The starting design is a nanobody aimed at a putative PIN-family toxin component of a toxin-antitoxin system from Fastidiosibacteraceae. It sits on a mostly helical patch, with CDR3 against hydrophobic side chains and CDR2 on a polar edge. Every structure and outcome here is a computed prediction, with no laboratory measurement behind it.

Target: MPIKTQQEPAEIMKVVLDTNVVYSALYSKNGASYKILTTILAQETVITCISVSLICEYEAVLKRQFDHYFIDQFLRSYIDCSEKILIAYRYRPTGCDDKDEMVLEAAINAPADYLITHNVKDFKGAKSFNLEVVTPQQFLNVLKEINHG

Starting nanobody, numbered sequentially: EVQLVESGGGLVQPGGSLRLSCAASGRTSSINGVGWYRQAPGKGRELVAGIVVKYDDPGYADSVKGRFTISRDNAKNTLYLQMNSLRPEDTAVYYCAFARYFFDLIRGDDADYWGQGTLVTVSS

Predicted starting complex, target first:
């Protein structure tokens, strides 16, 4: 095993975006959610993670508000740039609705470093899985600290 | 600083064809979304076709699927829209648009660069 320069600690950070963050990023370019999406696309050090169930949720929610052609293009590109997660740990005890459960399952099974959501309180159970749950603005602050190192 | 110049519009009979061109100049290296919009009189601007540049991945509005083809010539830095089987409802001013992020194309006014438009009239 080559140990050249301790390259592994600077590995790719894994994140899961709650559906409301993806929606907000597409709805307006003026908010933190848009900035997160564009910053992730510009950097090679952060990767989004997805599951089949999560992508199906994105499709259902986004196609209610946006042109189907555009959402098909967006989801194809999002999938191409994301790590695909096999769900091996499906059960969460109580408290999450079906939408939140799908997001949390993807984050746990990745495993993700961060779950990004506008509704942090909906994911209190994430603490038991060593998963940081943050708002889009809080994650922008995380990105700033990494870049300033 | 991207400048876009459309050409190829005109008057055509129903069932006819036109090919629109959009010549781009300036720095296009940061552009990842390109597309064609149209605006009929009294209506909002709508996306007709777009390409995700990174993947060369074209897509189409349902109203034009199967009749229109969007394509690029990277050597000429030019975007094309081949319009076949034209109908009177395709009458509009057609605009090309370039954006750093392809998903900015969805909001109609969010693309970073726009051409001046070229009129397509489909009439007997």
């Amino acid at each position: 095993m080559p140990i050249k320069t301790q390259q592994e600690p600077a590995e790719i950070m894994k994140v899961v975006l709650d559906t409301n963050v993806v929606y907000s990023a597409l709805y307006s370019k003026n908010g933190a959610s848009y900035k997160i999406l564009t910053t992730i696309l510009a950097q090679e050090t952060v990767i989004t993670c997805i599951s089949v169930s999560l992508i199906c949720e994105y499709e259902a929610v986004l196609k209610r508000q946006f042109d189907h052609y555009f959402i098909d293009q967006f989801l194809r590109s999002y999938i191409d740039c994301s790590e695909k997660i096999l769900i091996a740990y499906r059960y969460r005890p109580t408290g999450c609705d079906d939408k939140d459960e799908m997001v949390l399952e993807a984050a746990i099974n990745a495993p993700a470093d961060y779950l990004i959501t506008h509704n942090v309180k909906d994911f209190k159970g994430a603490k038991s899985f060593n998963l940081e749950v943050v708002t889009p603005q809080q994650f922008l602050n995380v990105l700033k600290e990494i870049n300033h190192g | 600083e991207v400048q876009l110049v459309e050409s190829g519009g005109g008057l055509v009979q129903p069932g006819g064809s036109l090919r629109l061109s959009c010549a781009a100049s300036g720095r296009t290296s940061s552009i990842n979304g390109v597309g064609w919009y149209r605006q009929a009189p009294g209506k909002g601007r709508e996306l007709v076709a777009g390409i995700v540049v990174k993947y060369d991945d074209p897509g189409y509005a349902d109203s034009v699927k199967g009749r229109f083809t969007i394509s690029r010539d990277n050597a000429k830095n030019t975007l094309y829209l081949q319009m076949n089987s034209l109908r009177p409802e395709d009458t509009a001013v057609y605009y090309c648009a370039f954006a750093r992020y392809f998903f900015d194309l969805i909001r109609g006014d969010d693309a970073d660069y726009w051409g001046q438009g070229t009129l397509v009239t489909v009439s007997s």

Replacements are always in the nanobody, and the starting design is the first running best.

Problem: What follows from methionine in place of Phe102 and histidine in place of Asp104, both in CDR3?

Solution: The design is expected to be a far weaker binder, with no reliable placement. Phe102 lay against target Phe70, Gln73 and Phe74, while Asp104 hydrogen-bonded to target Tyr34. Either loss could be responsible.

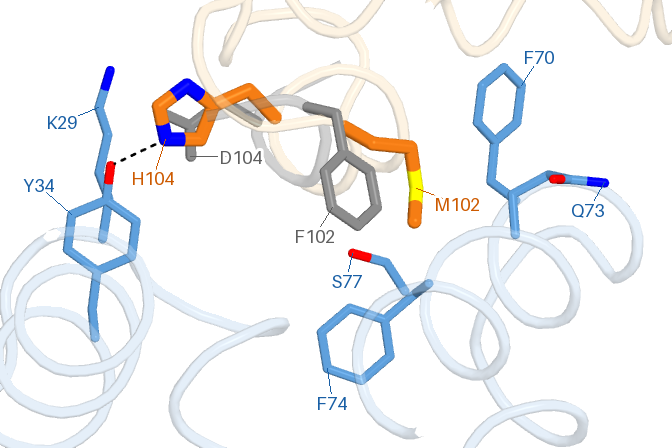
Met102 and His104 near target Tyr34, Phe70 and Phe74, with old side chains gray, new ones orange and target residues blue. Only one of the repeated predictions is pictured each time, with dashes for its possible hydrogen bonds; only those that persist from model to model count as bonds in the text.

Problem: How does CDR2 take valine in place of Tyr55 and histidine in place of Asp57?

Solution: The pair is predicted to be harmful. Tyr55 rested on target Ser77, whereas valine only grazes target Asp80. His57 lies against target Gln73 and Arg76 but lacks aspartate's salt bridge to the latter, a plausible cost.

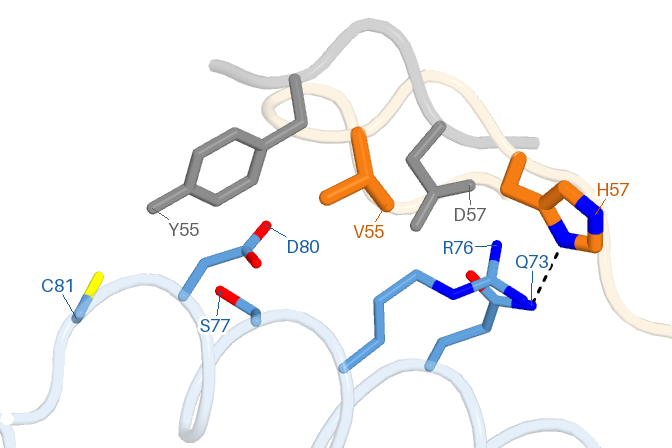
Val55 and His57 beside target Gln73, Arg76, Ser77 and Asp80.

Problem: What about isoleucine in place of Thr28, isoleucine in place of Phe103 and alanine in place of Asp110?

Solution: A stronger binder is expected, and it becomes the running best. In CDR3, Ile103 keeps target Leu26, Tyr34, Leu37 and Phe74 but gives up Thr38 and Leu41, and Ala110 retains only a backbone hydrogen bond to target Lys29. CDR1 position 28 makes no lasting contact either way. Framework Ala61 newly meets target Phe70, but the contacts do not clearly explain the gain.

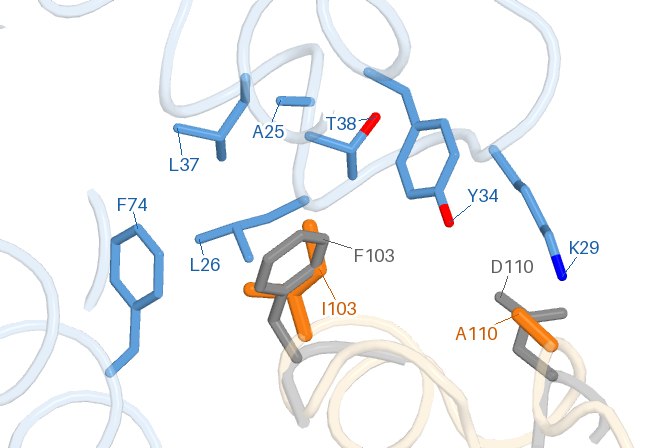
Ile103 and Ala110 with target Leu26, Lys29, Tyr34 and Phe74.

Problem: How does the design fare with threonine in place of Tyr55, glycine in place of Asp57 and glycine in place of Ile103?

Solution: These are predicted to be very harmful, leaving the pose uncertain. They remove the side chains that hydrogen-bonded to target Asp80, paired with target Arg76 and filled the hydrophobic patch, so several anchors probably go at once.

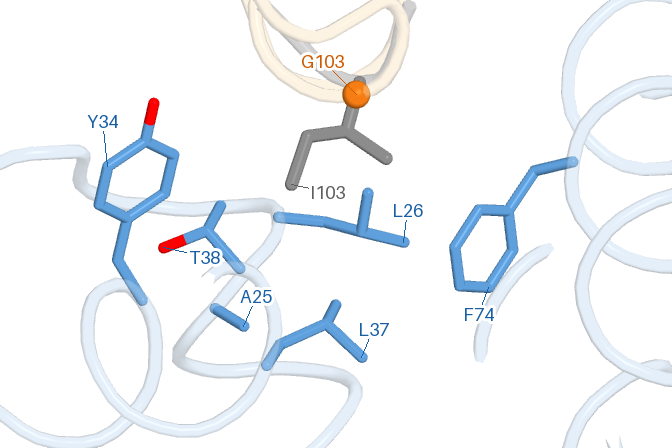
Gly103, overlaid on the earlier pose, near target Leu26, Tyr34 and Phe74.

Problem: Does CDR2 suit leucine in place of Ile51, lysine in place of Pro58 and methionine in place of Gly59?

Solution: A much weaker binder is expected, without a dependable pose. The old residues only brushed the target around Gln73, so lost contacts explain little. Proline and glycine may instead shape the loop.

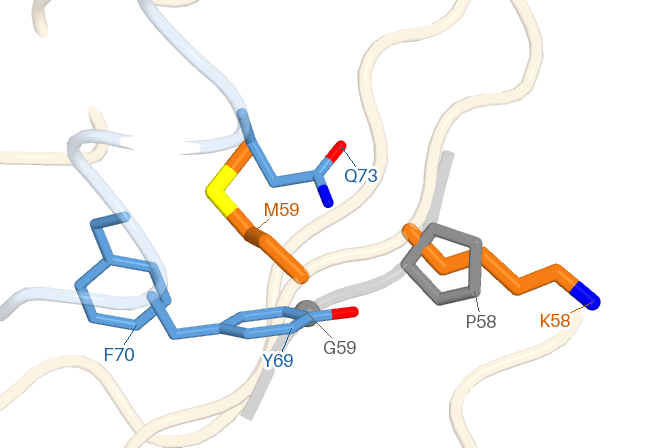
Lys58 and Met59 near target Tyr69, Phe70 and Gln73.

Problem: What comes of leucine in place of Val52, glutamate in place of Tyr101 and aspartate in place of Ala110?

Solution: The set is predicted to be harmful. CDR2 position 52 still skims target Gln73 and Ser77, and CDR3 position 101 still meets target Thr38. Asp110 trades the backbone bond to target Lys29 for packing, and Ala61 leaves target Phe70. No single cause stands out.

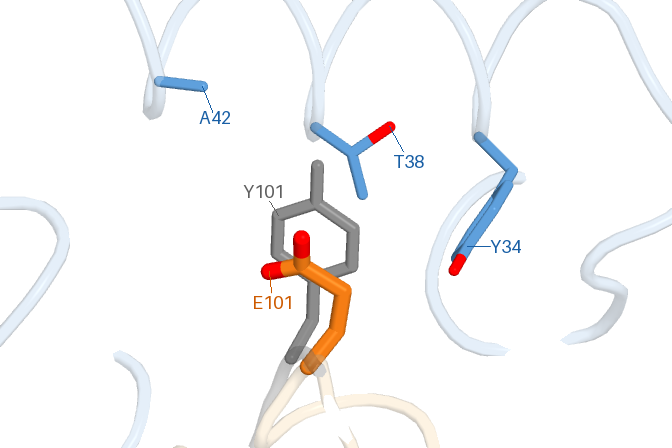
Glu101 beside target Tyr34, Thr38 and Ala42.

Problem: What happens with leucine in place of Ile51, isoleucine in place of Asp57 and lysine in place of Tyr101?

Solution: This design is expected to be a weaker binder. It docks differently: Lys101 leaves target Thr38 for a salt bridge with target Asp98, while Ile57 and Leu51 move to target Ile108 and Phe129. Losing the bridge to target Arg76 may help unseat it.

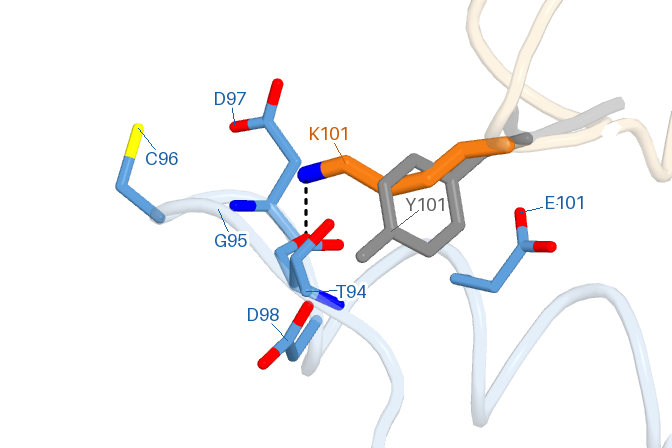
Lys101 near target Asp97 and Asp98, with the old binder overlaid on the new pose.

Problem: What is the effect of arginine in place of Tyr55, histidine in place of Tyr101 and aspartate in place of Ala110?

Solution: Together they are predicted to be helpful, and the running best takes all three. Where tyrosine hydrogen-bonded to target Asp80, Arg55 forms a salt bridge, which may outweigh the like charge of target Arg76 nearby. His101 keeps target Thr38, and Asp110 again lies against target Lys29.

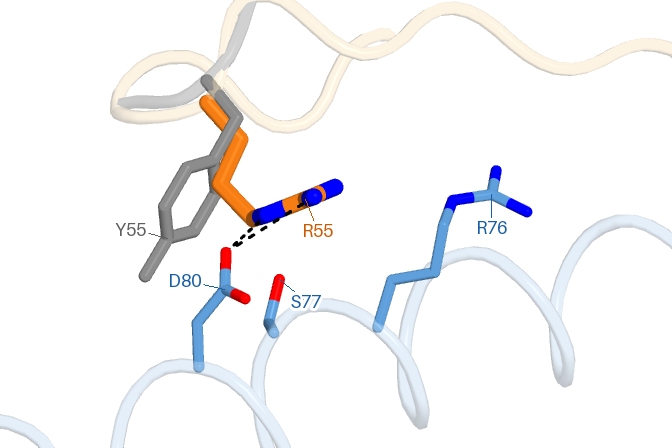
Arg55 among target Arg76, Ser77 and Asp80.

Problem: How about arginine in place of Pro58, glutamate in place of Asp104 and arginine in place of Ile106?

Solution: Expect a far weaker binder, with no trustworthy pose. Ile106 nestled against target Phe66 and Phe70, probably a poor home for a charge. Glutamate may also overreach aspartate's bond to target Tyr34, and Arg58 adds positive charge near target Arg76.

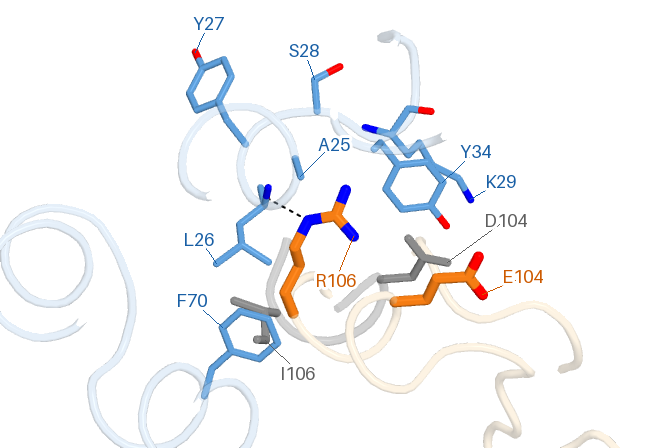
Glu104 and Arg106 near target Leu26, Tyr34 and Phe70.

Problem: What results from histidine in place of Gly50, tryptophan in place of Pro58 and serine in place of His101?

Solution: The combination is predicted to be harmful. The pose shifts, perhaps to fit the larger CDR2 rings. Position 50 swaps its hydrogen bond to target Gln73 for one to Ser77, Trp58 makes a backbone bond to target Arg76, and Ser101 bonds to target Tyr34. Framework Leu47, however, loses target Phe70.

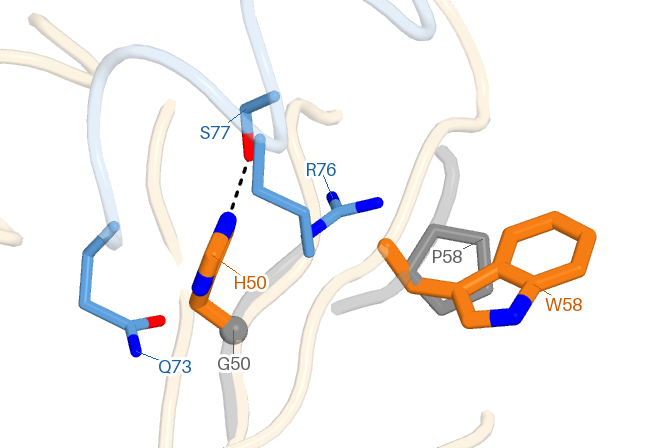
His50 and Trp58 by target Gln73, Arg76 and Ser77, with the old binder overlaid on the new pose.

Problem: What do serine in place of Gly50 and valine in place of Ile106 do?

Solution: The design is expected to be a stronger binder and becomes the running best. Ser50 keeps the backbone bond to target Gln73 and adds another through its small hydroxyl side chain. Val106 still meets target Phe66 and Phe70, while Leu47 and Ala61 gain contacts with target Tyr69. Either replacement could contribute.

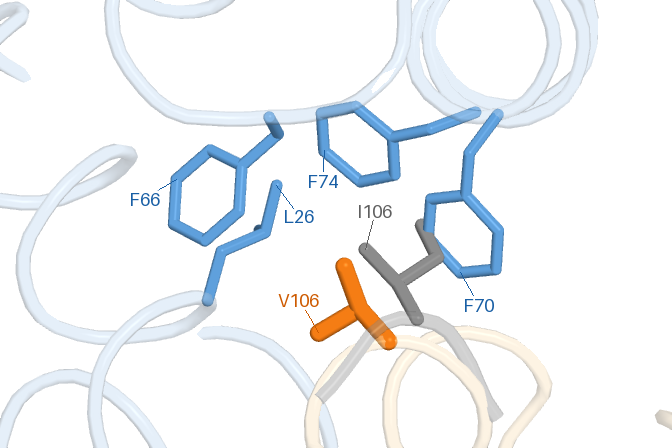
Val106 with target Leu26, Phe66, Phe70 and Phe74.

Problem: Where do threonine in place of Gly59, serine in place of His101 and leucine in place of Val106 lead?

Solution: They are predicted to be very harmful. In a shifted pose, Leu106 leaves target Phe66, meeting Phe70, Gln73 and Phe74 instead. Thr59 hydrogen-bonds to target Ser77 and Ser101 to target Tyr34, but these apparently cannot offset the shift, which costs Ser50 both bonds to target Gln73.

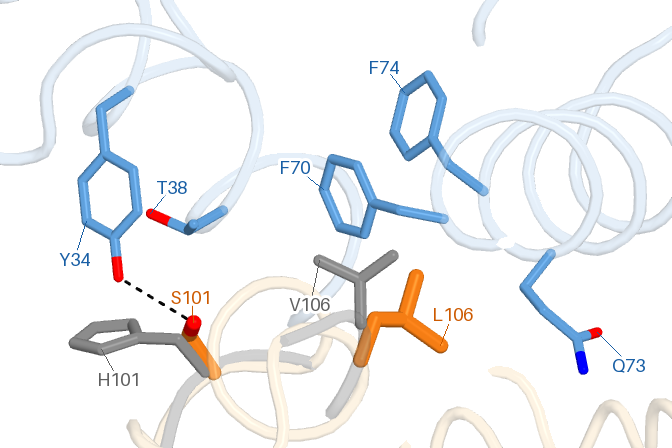
Ser101 and Leu106 near target Tyr34, Phe70 and Phe74, with the old binder overlaid on the new pose.

Problem: How do tryptophan in place of Asp57, phenylalanine in place of Leu105 and glutamate in place of Arg107 fare?

Solution: A far weaker binder is expected, and its placement is unclear. Asp57 paired with target Arg76, Leu105 touched target Phe70, and Arg107 hydrogen-bonded to the backbone of target Ala25 and Leu26. Glutamate cannot donate such bonds, one of several possible causes.

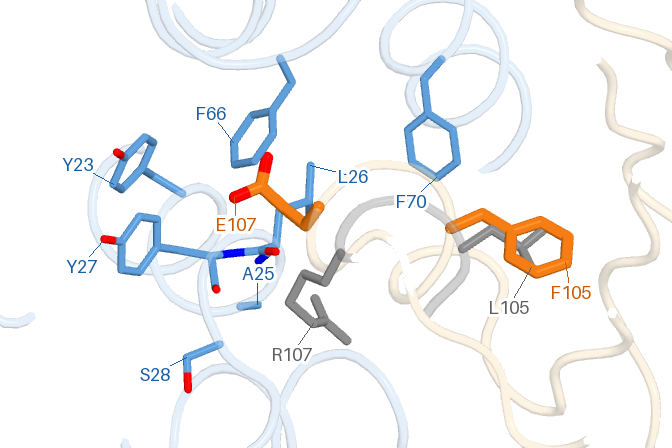
Phe105 and Glu107, overlaid on the earlier pose, near target Ala25, Leu26 and Phe70.

Problem: What if CDR3 has glutamine in place of Phe102, valine in place of Leu105 and glycine in place of Asp110?

Solution: The prediction is that these are very harmful. Gln102 hydrogen-bonds to target Ser77 rather than covering Phe70 and Phe74, and the shorter Val105 scarcely reaches target Phe70. Gly110 swaps packing on target Lys29 for a backbone bond. Lost hydrophobic contact is the likeliest explanation.

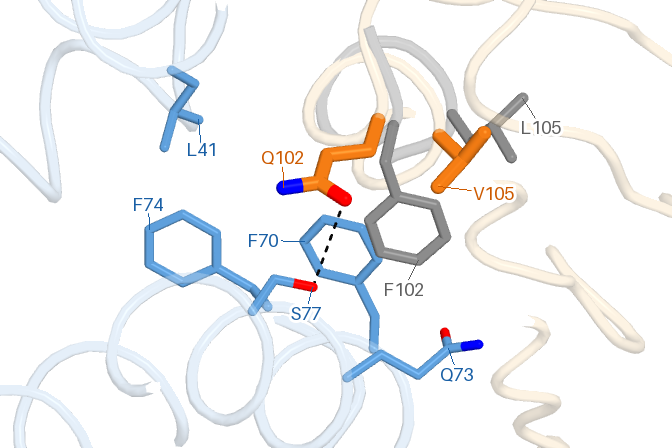
Gln102 and Val105 near target Phe70, Phe74 and Ser77.

Problem: What follows from glycine in place of Ser50 and proline in place of Asp104?

Solution: The result is expected to be a much weaker binder, lacking a credible pose. Earlier designs docked with Gly50, so suspicion falls on proline, which cannot make aspartate's hydrogen bond to target Tyr34 and may distort CDR3.

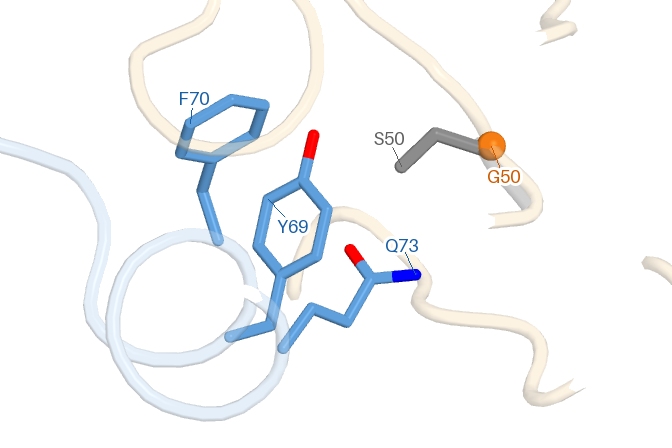
Gly50, overlaid on the earlier pose, beside target Tyr69, Phe70 and Gln73.

The overall best differs from the start by Ile28, Ser50, Arg55, His101, Ile103 and Val106. It has a confidently modelled interface and is expected to be a far stronger binder than the starting design.

Final nanobody: EVQLVESGGGLVQPGGSLRLSCAASGRISSINGVGWYRQAPGKGRELVASIVVKRDDPGYADSVKGRFTISRDNAKNTLYLQMNSLRPEDTAVYYCAFARHFIDLVRGDDADYWGQGTLVTVSS

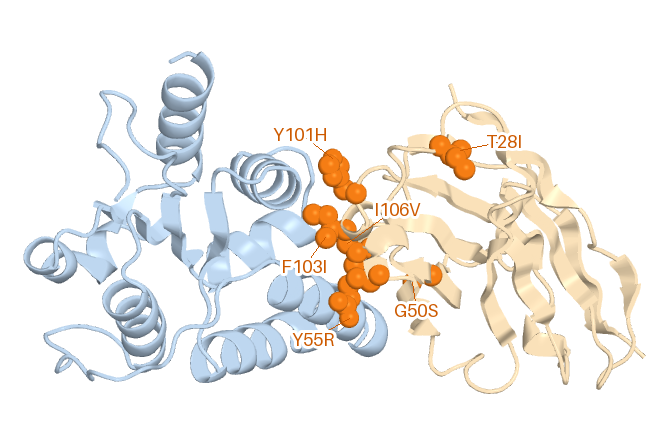
The final complex, with the target pale blue, the nanobody pale orange and side chains that differ from the start as orange spheres.

The predictions favor hydrophobic CDR3 side chains over target Leu26, Phe66, Phe70 and Phe74: an aromatic at 102, leucine at 105, and compact branched residues at 103 and 106. Around them, they favor Asp104 for target Tyr34 and Arg107 for the target backbone. In CDR2, they favor a small hydroxyl at 50 for target Gln73, a positive charge at 55 for target Asp80 and a negative one at 57 for target Arg76. Although replacements were only tried in groups, the predictions argue against polar residues in the hydrophobic center, replacing Asp57 or Asp104, and enlarging Pro58 or Gly59.